Putative nuclease p44 from Clostridia: what does its surface want from an antibody Fv?

Target, putative nuclease p44 from Clostridia: MREKVIEQKLRIEVKAKGGLALKFTSPGMAGVPDRIVLTSDGRVYFVELKAPGKHLSPRQVKISCLLEKLGHKVWVIDCLEKVEEFVDEIYSP
Starting design, an antibody Fv with each chain numbered sequentially from its first residue: VH: EVQLVESGGGLVQPGGSLRLSCAASGFTRRIAGITWVRQAPGKGLEWIGYINIDIGNTYYASWAKSRSTISRDTSKNTVYLQMGSLRAEDMAVYYCARFISDRFTGMDAWGQGTTVTVSS VL: AIRMTQSPSSFSASTGDRVTITCQASESSDNEVSWYQQKPGKAPKLLIYYADQLDSGVPSRFSGSGSGTDFTLTISSLQPEDFATYYCAQYYFETTETWVFGGGTKVEIK

The two are predicted to dock like this:
Amino acid sequence: MREKVIEQKLRIEVKAKGGLALKFTSPGMAGVPDRIVLTSDGRVYFVELKAPGKHLSPRQVKISCLLEKLGHKVWVIDCLEKVEEFVDEIYSP
Amino acid sequence: EVQLVESGGGLVQPGGSLRLSCAASGFTRRIAGITWVRQAPGKGLEWIGYINIDIGNTYYASWAKSRSTISRDTSKNTVYLQMGSLRAEDMAVYYCARFISDRFTGMDAWGQGTTVTVSS
Amino acid sequence: AIRMTQSPSSFSASTGDRVTITCQASESSDNEVSWYQQKPGKAPKLLIYYADQLDSGVPSRFSGSGSGTDFTLTISSLQPEDFATYYCAQYYFETTETWVFGGGTKVEIK
């Protein structure tokens, strides 16, 4: 299963809840998460997408640690089921 | 299994309006939206608009925006299409269909359609 | 405006033939392309989603391919129940949030 298939499910699931899963880039900083998820009530989540069996690069690990120190978890999603789990968790009452 | 049933078709006069219902049953927990599609006699499929089931946001084809409203009853499993200023070209079979993230944007369940006839 | 050109509009074929139907869009939909079969008096039925994914219960003789703006539905060996009209549709995510259908392809018995 390719990473882009998992990414597309995320885009659809977030849209169904009224959010956006935007492509995230930071010129001059490699290793930022693939997507930033914005909810309709003002919350922000960072998501890294991987094909099954693939791992964060050393640069992605470094950037994830930096974001956690700033209070922002980086969600790593490597299958369709984890997309559903992520959306259920962030939209749970 | 998911089932969709359209109703509310029939004969209408030019300049009149229609209100169609789409009753959904056999839900899965991951319905992303209900869409309306029509087909004039002998013609192809034409997308009208859709409603996001969870939040109620609506989206329309550009030709439909000014005279169409899609809504849902939050207490029922029912979606509505209202369309005003009807013309002969609106004579068609009207379908509701759903899409869910398990099939991405593929419309994997369709009703059998309801026929709208616009009188001459 | 986004345009979809589906080719051919119709053709005649025999049981056992390989059938190829194409769908070309003026803009890319990031592979949000689906293919539908419709028989007279019936609602459309989903065959292929996300350009190349076969829906459950659809025979393996159906396949989808393509990327960007050019997509193809193939029936490897036409069966009697495959004489129908076929439609492509593309969803334009984050741009217009709309579907656009192709004009359809009627597959008739030769």
Every structure and every binding effect below is a computed prediction; nothing here was measured in a laboratory.

1. The first mutant carries VH A32I and VL E94F, and it ranks higher than the starting design, so it becomes the reference. VH A32, in CDR-H1, has only a marginal contact with target I12 and A16, while I32 packs against both. VL E94, in CDR-L3, forms a salt bridge with target R11; F94 gives that up and packs against R11 instead. VH N52 loses a hydrogen bond to the backbone of K15, and VH S101 loses its packing on I12. The larger aliphatic side chain beside I12 probably helps, but the two mutations are not separated.

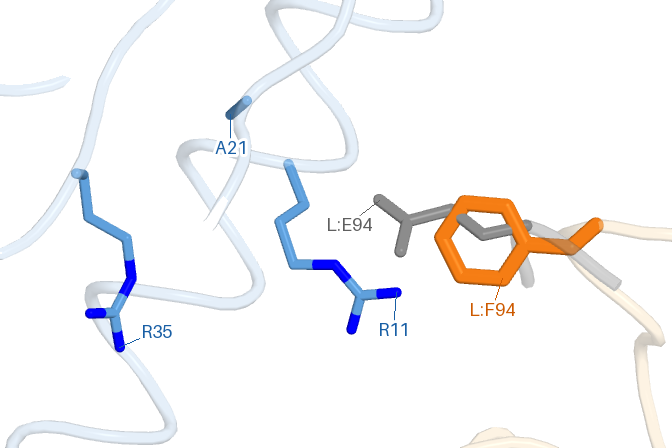
VL E94F with target residues R11, A21 and R35; the old side chain is gray, the new one orange and the target blue. These views use one predicted model apiece and draw its polar contacts as dashes; a bond that most other predictions lack is treated as absent in the text.

2. Next come VL Y50H and VL F93L, and predicted affinity decreases sharply, so the reference stays as it was. In the reference, Y50 in CDR-L2 packs on target V5 and Q8, and F93 in CDR-L3 packs on I12 and K15. The model finds no credible placement for this mutant, so the new contacts can't be described. Both mutations replace a broad aromatic ring with something smaller, which may leave this side of the interface underfilled.

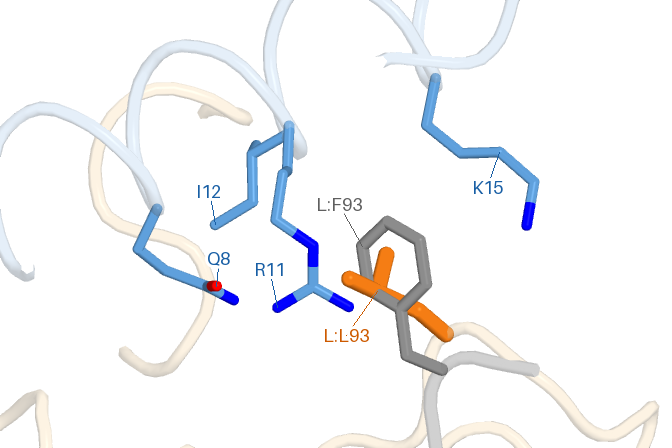
VL F93L, laid onto the earlier design's pose, with target residues Q8, R11, I12 and K15.

3. With VH R29K, S101R and F104L together, the modelled interaction gets weaker, though not drastically, and the reference is kept. R29, in CDR-H1, has a salt bridge with target E84; K29 has no steady contact at all. In CDR-H3, R101 gains salt bridges with E13 and D88 but sits near the like-charged K9, and L104 keeps Q8, K9 and I12 while losing V5. Meanwhile the neighbouring VH R30 loses its salt bridges with E13 and D88. One plausible reading is that R101 competes with R30 for the same acids.

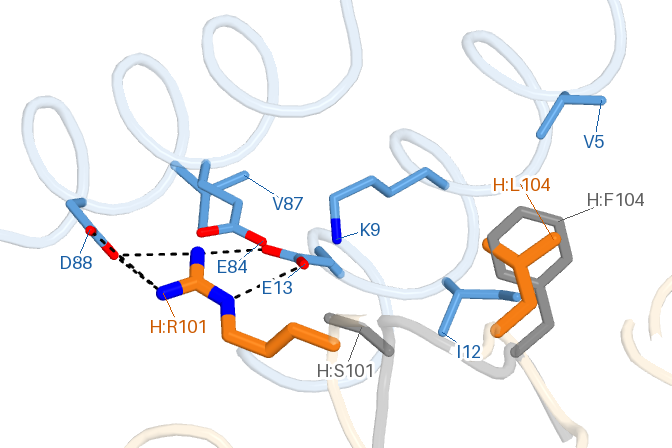
VH S101R and F104L with target residues V5, K9, I12, E13, E84, V87 and D88.

4. VH R30I, N52R and S101N make up this mutant, which is predicted to weaken binding severely; the reference does not change. R30 in CDR-H1 is the reference's main partner for target acids, with salt bridges to E13, E84 and D88. N52 in CDR-H2 hydrogen-bonds to the backbone of A16, and S101 in CDR-H3 hydrogen-bonds to K9 and E13. No trustworthy pose comes out for the mutant. Isoleucine has no charge to offer three acids, a likely part of the problem, though the other two mutations may share the blame.

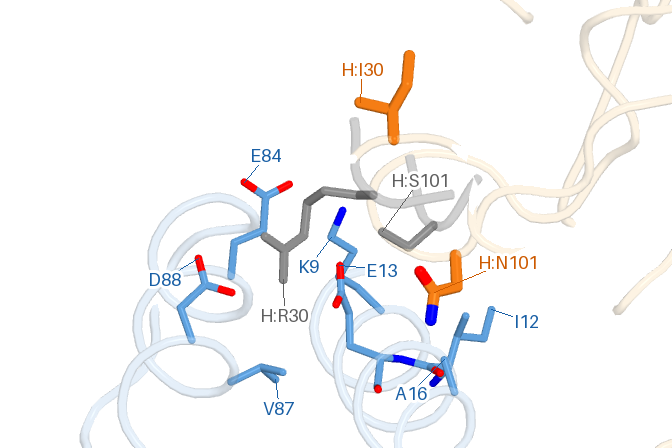
VH R30I and S101N, laid onto the earlier design's pose, with target residues K9, I12, E13, A16, E84, V87 and D88.

5. Here VH S101N and F104L are combined with VL F94Y, and the result ranks far lower than the reference, which stands. S101 contributes its hydrogen bonds to target K9 and E13, F104 packs on V5, Q8, K9 and I12, and VL F94 packs on R11. The new contacts are unknown because the predicted complex is not reliable. F94Y is a modest change, and leucine at 104 also features in mutant 3, which falls less far, so the contacts don't explain the size of this drop.

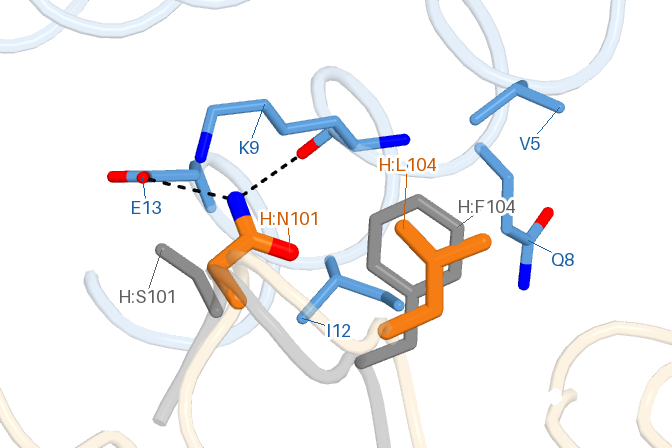
VH S101N and F104L with target residues V5, Q8, K9, I12 and E13.

6. This mutant has VH R30H, VH F104G and VL F93E, and it is expected to reduce affinity by a large margin, leaving the reference in place. H30 keeps a hydrogen bond to target E84 but none of R30's salt bridges. G104 is left with a slight contact to I12, where F104 also covers V5, Q8 and K9. E93 does form salt bridges with R11 and K15, yet it loses the packing on I12, and VL D30 loses its own salt bridge with R11. VH R29 picks up some slack, with a salt bridge to E13. The probable cost is lost hydrophobic surface, since glycine has no side chain to supply it.

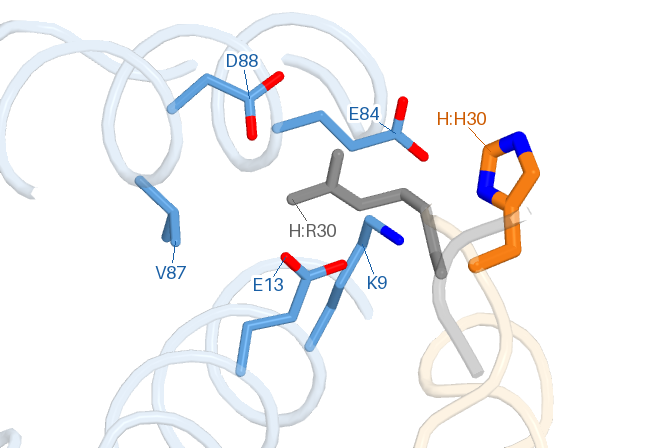
VH R30H with target residues K9, E13, E84, V87 and D88.

7. VH R29A, VH R30D and VL Y50F are made together, and the modelled interaction gets much weaker; the reference remains. R29 and R30 are the CDR-H1 arginines that face target E84, with R30 also pairing with E13 and D88. Y50 packs on V5 and Q8. The mutant has no dependable predicted pose. Removing one positive charge and reversing another beside a cluster of acids should be unfavorable, and that is the likeliest explanation, although Y50F is not tested alone.

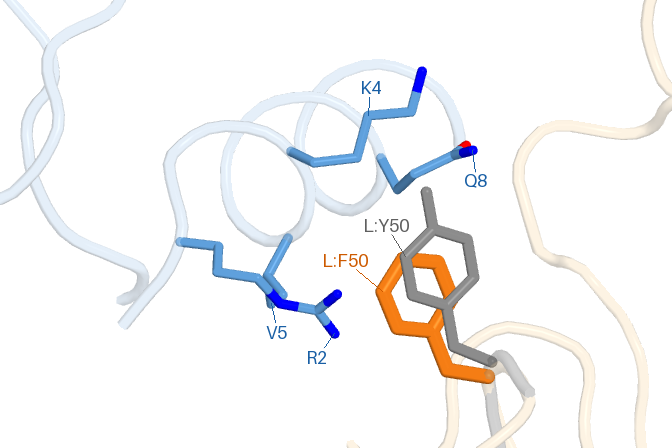
VL Y50F with target residues R2, K4, V5 and Q8.

8. Two neighbours in CDR-H3 change in this mutant, VH S101T and D102W, and predicted affinity decreases greatly, so the reference holds. S101 hydrogen-bonds to target K9 and E13 and packs on both. D102 makes a salt bridge with K9, despite lying near the like-charged E84. The model can't place the mutant convincingly. Tryptophan is bulky and cannot replace the negative charge that pairs with K9, which probably matters more than the small step from serine to threonine.

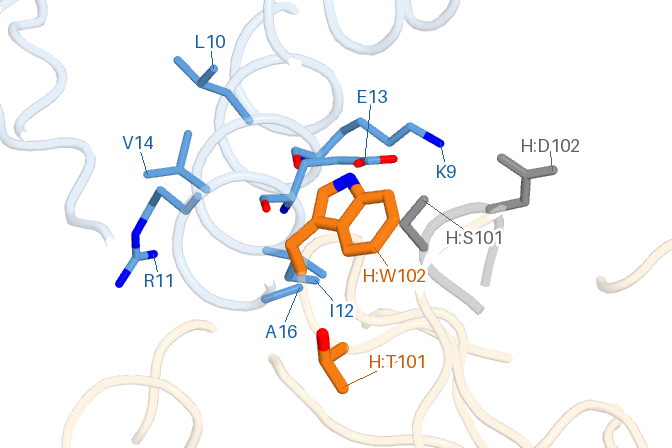
VH S101T and D102W, laid onto the earlier design's pose, with target residues K9, L10, R11, I12, E13, V14 and A16.

9. Pairing VH R30W with VL D52E is predicted to weaken binding strongly, and the reference is retained. R30 has salt bridges with target E13, E84 and D88, while D52, in CDR-L2, has one with R2. The replacement contacts stay unresolved for want of a believable pose. D52E preserves the negative charge, so the suspicion falls on R30W, which swaps a positive charge for a large neutral ring, but the pair is never split.

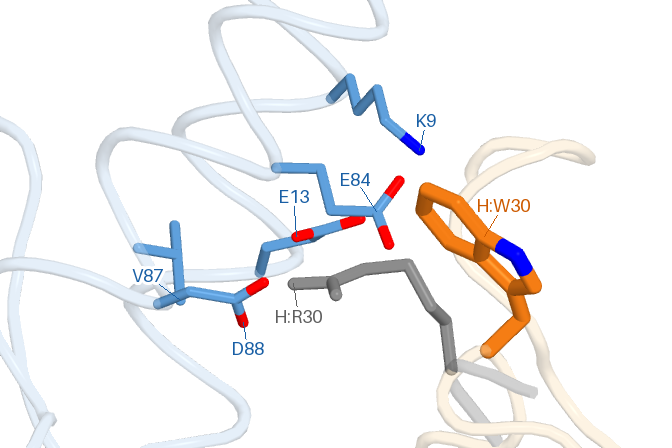
VH R30W with target residues K9, E13, E84, V87 and D88.

10. The mutant with VH D54Q, D102E and F104S ranks well below the reference, which is not replaced. D54 in CDR-H2 has a salt bridge with target K17, D102 has one with K9, and F104 packs on V5, Q8, K9 and I12. The prediction yields no usable placement. Serine is small and polar, a poor substitute for phenylalanine against V5 and I12, so F104S is a reasonable suspect; D54Q also removes a charge.

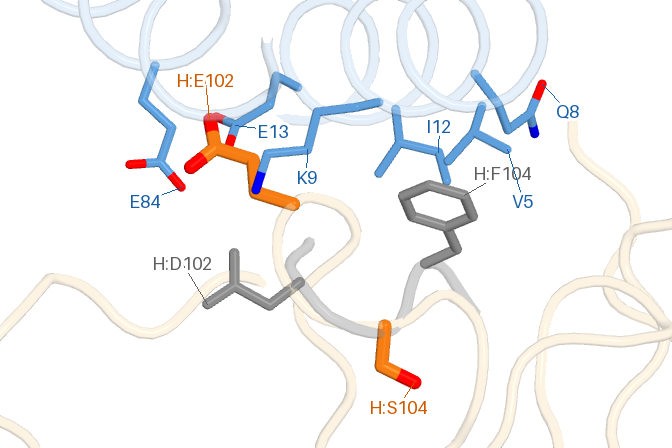
VH F104S and D102E, laid onto the earlier design's pose, with target residues V5, Q8, K9, I12, E13 and E84.

11. VH D102K and T105D, both in CDR-H3, are expected to reduce affinity heavily, and the reference carries on. D102 forms the salt bridge with target K9, and T105 has only a glancing contact with I12. Again the model offers no pose worth interpreting. K102 would put a positive charge where the reference pairs a negative one with K9, so repulsion is the simplest inference. T105D, which places a charge near a hydrophobic residue, could add to it.

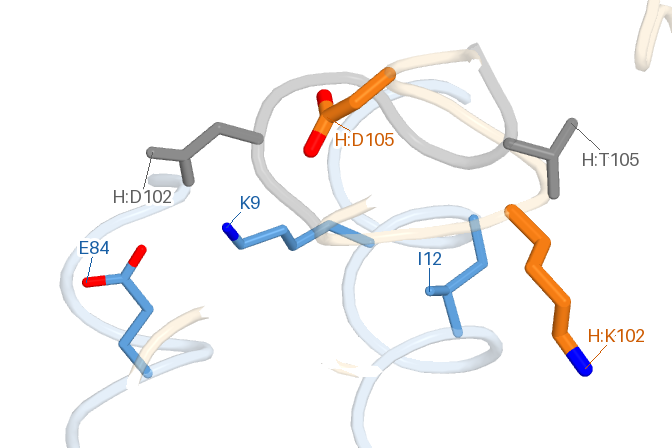
VH D102K and T105D, laid onto the earlier design's pose, with target residues K9, I12 and E84.

12. VH I55V, VH D102G and VL D30Q come together here, and the modelled interaction weakens dramatically; the reference is unchanged. I55 in CDR-H2 packs on target K17, D102 pairs with K9, and D30 in CDR-L1 has a salt bridge with R11. The mutant's own contacts can't be read, as its pose is too uncertain. Two negative charges that face basic target residues disappear at once, which likely outweighs the slight trim from isoleucine to valine.

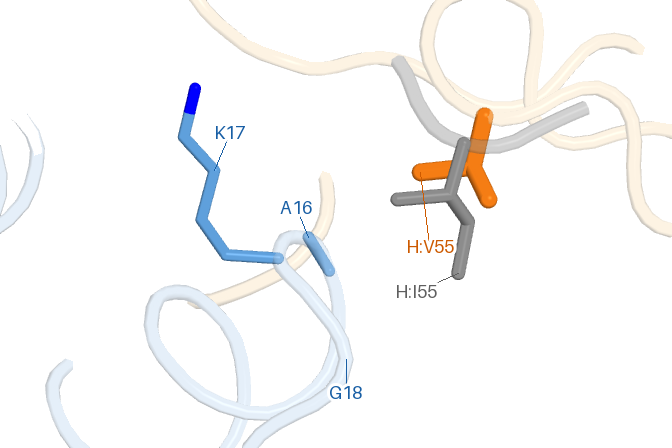
VH I55V, laid onto the earlier design's pose, with target residues A16, K17 and G18.

13. For VH S101Q with VL Y50E, predicted affinity falls a long way, and the reference survives. S101 sits between target K9 and E13, hydrogen-bonding to both, and Y50 packs on V5 and Q8. There is no confident structure for the mutant. Glutamine is longer than serine and may not fit the same space, while glutamate lacks the aromatic surface of Y50; which of the two does the damage is unresolved.

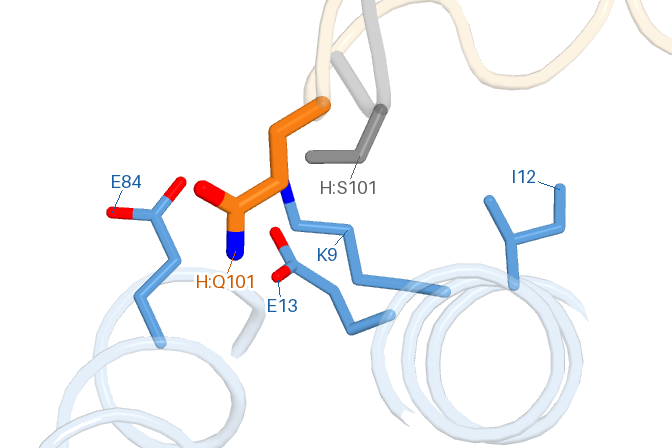
VH S101Q, laid onto the earlier design's pose, with target residues K9, I12, E13 and E84.

14. VH F104Q, VL E32I and VL F94M form a mutant that ranks far lower, so the reference persists. Q104 hydrogen-bonds to the backbone of target V5 and packs on Q8 and I12, but no longer packs on V5 or K9. I32, in CDR-L1, still packs on Q8 without E32's hydrogen bond. M94 has only a faint contact with K15 in place of F94's packing on R11. VH R30 also loses its salt bridge with E84, although VL Q53 gains packing on V5. The polar side chain at 104 is probably a weaker match for this largely hydrophobic patch.

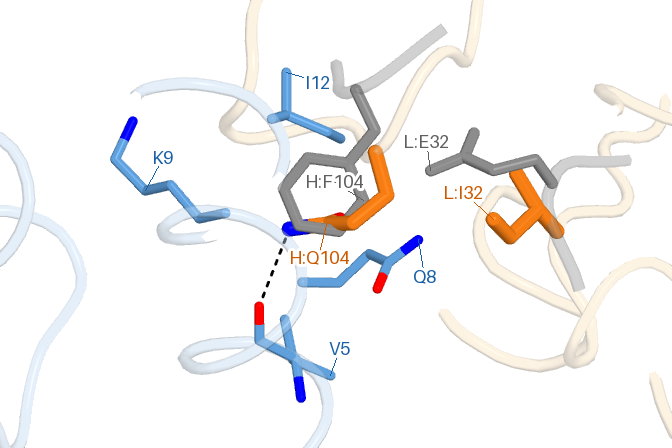
VH F104Q and VL E32I with target residues V5, Q8, K9 and I12.

15. This mutant combines VH I32L, VH D54E and VL F94D, and it is predicted to strengthen binding, so it replaces the reference. L32 still packs on target I12 but gives up A16. E54 keeps the salt bridge with K17 and adds packing on it. D94 restores a salt bridge with R11 where F94 only packs, and VL F93 now packs on R11 too. VH S101 loses its packing on K9. The extra reach of glutamate toward K17 is a sensible explanation, but the three mutations share the credit.

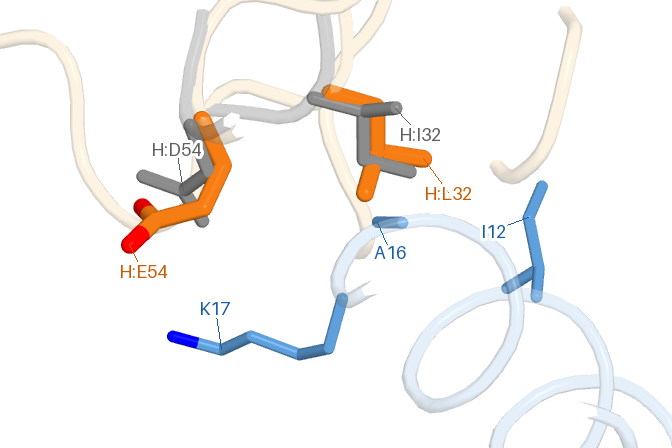
VH I32L and D54E with target residues I12, A16 and K17.

16. Against the new reference, VH F104Y with VL Y50Q is expected to reduce affinity severely, and it is not adopted. F104 packs on target V5, Q8, K9 and I12, and Y50 packs on V5 and Q8 from the VL side. The mutant's pose is too unsure to show what replaces them. Y104 stays aromatic but adds a polar hydroxyl, whereas Q50 loses its ring entirely; the lost ring is the likelier culprit, without being proven.

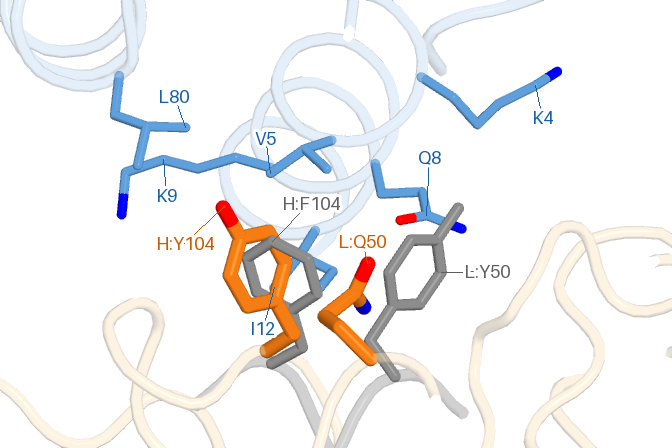
VH F104Y and VL Y50Q with target residues K4, V5, Q8, K9, I12 and L80.

17. VH R30H, VL D30R and VL F93M give a mutant whose modelled interaction is weaker, though not drastically so, and the reference stays. H30 has just a light touch on target E84 instead of salt bridges with E13, E84 and D88. R30 on VL now lies near the like-charged R11 and R35, where D30 pairs with R11. M93 still packs on R11 and I12, and its backbone hydrogen-bonds to K15. VH R29 gains a salt bridge with E13, which may soften the loss. Misplaced charge at both positions 30 is the most likely cause.

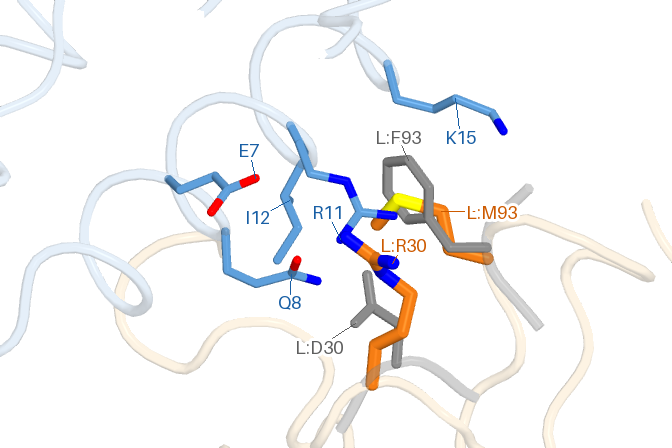
VL F93M and D30R with target residues E7, Q8, R11, I12 and K15.

18. VH R30K, E54Y and S101H together rank far lower than the reference, which is kept. K30 retains a salt bridge with target D88 only, losing E13 and E84. Y54 packs on K17 but has no charge to pair with it. H101 hydrogen-bonds to K9 through its backbone and packs on E13 and E84, without the side-chain hydrogen bonds of S101. VH R29 loses its salt bridge with E84 and L32 its packing on I12, while I55 gains packing on G18. Fewer charge pairs probably account for much of the drop.

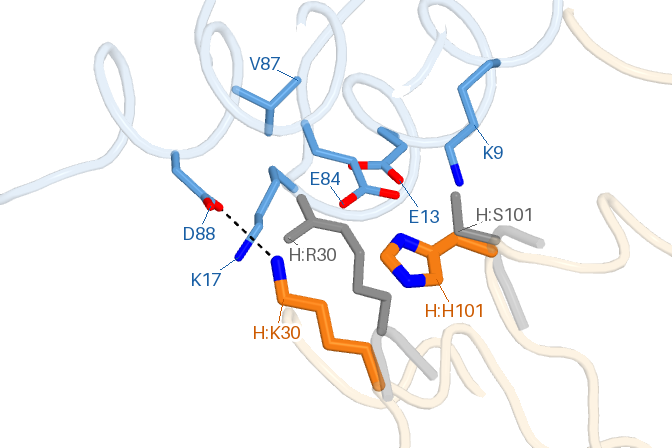
VH S101H and R30K with target residues K9, E13, K17, E84, V87 and D88.

The best design overall is mutant 15, which differs from the start by VH A32L, VH D54E and VL E94D: VH: EVQLVESGGGLVQPGGSLRLSCAASGFTRRILGITWVRQAPGKGLEWIGYINIEIGNTYYASWAKSRSTISRDTSKNTVYLQMGSLRAEDMAVYYCARFISDRFTGMDAWGQGTTVTVSS VL: AIRMTQSPSSFSASTGDRVTITCQASESSDNEVSWYQQKPGKAPKLLIYYADQLDSGVPSRFSGSGSGTDFTLTISSLQPEDFATYYCAQYYFDTTETWVFGGGTKVEIK

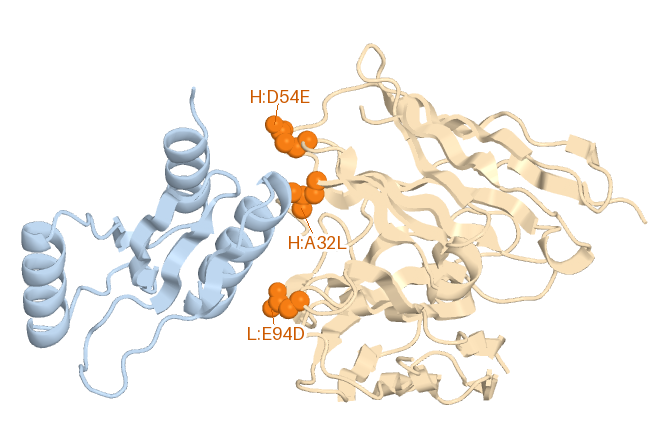
The whole final complex, with the target pale blue, the binder pale orange and the side chains that differ from the start as orange spheres.

What does this target want from a binder? The predictions favor matching a strongly charged surface around a small hydrophobic strip. On VH, keep arginine at 30 for E13, E84 and D88; isoleucine, histidine, aspartate, tryptophan and lysine all appear only in weaker mutants. R29 supports it at E84. Keep D102 opposite K9 and the small S101 between K9 and E13. At 54, an acid suits K17, and glutamate appears in the best design, while glutamine and tyrosine appear in losing ones.

Hydrophobic contact matters as well. F104 covers V5, Q8, K9 and I12, and no replacement tried there comes out ahead. VL Y50 and F93 look similarly worth keeping, and an aliphatic residue at VH 32 suits I12. VL 94 is more forgiving: phenylalanine and aspartate both occur in improved mutants. VL D30 is best left acidic to face R11.

Avoid placing positive charge near K9 or R11, removing it near E13, E84 and D88, or shrinking the aromatic residues. Since mutations were always made in groups, these are leanings for each position rather than isolated effects.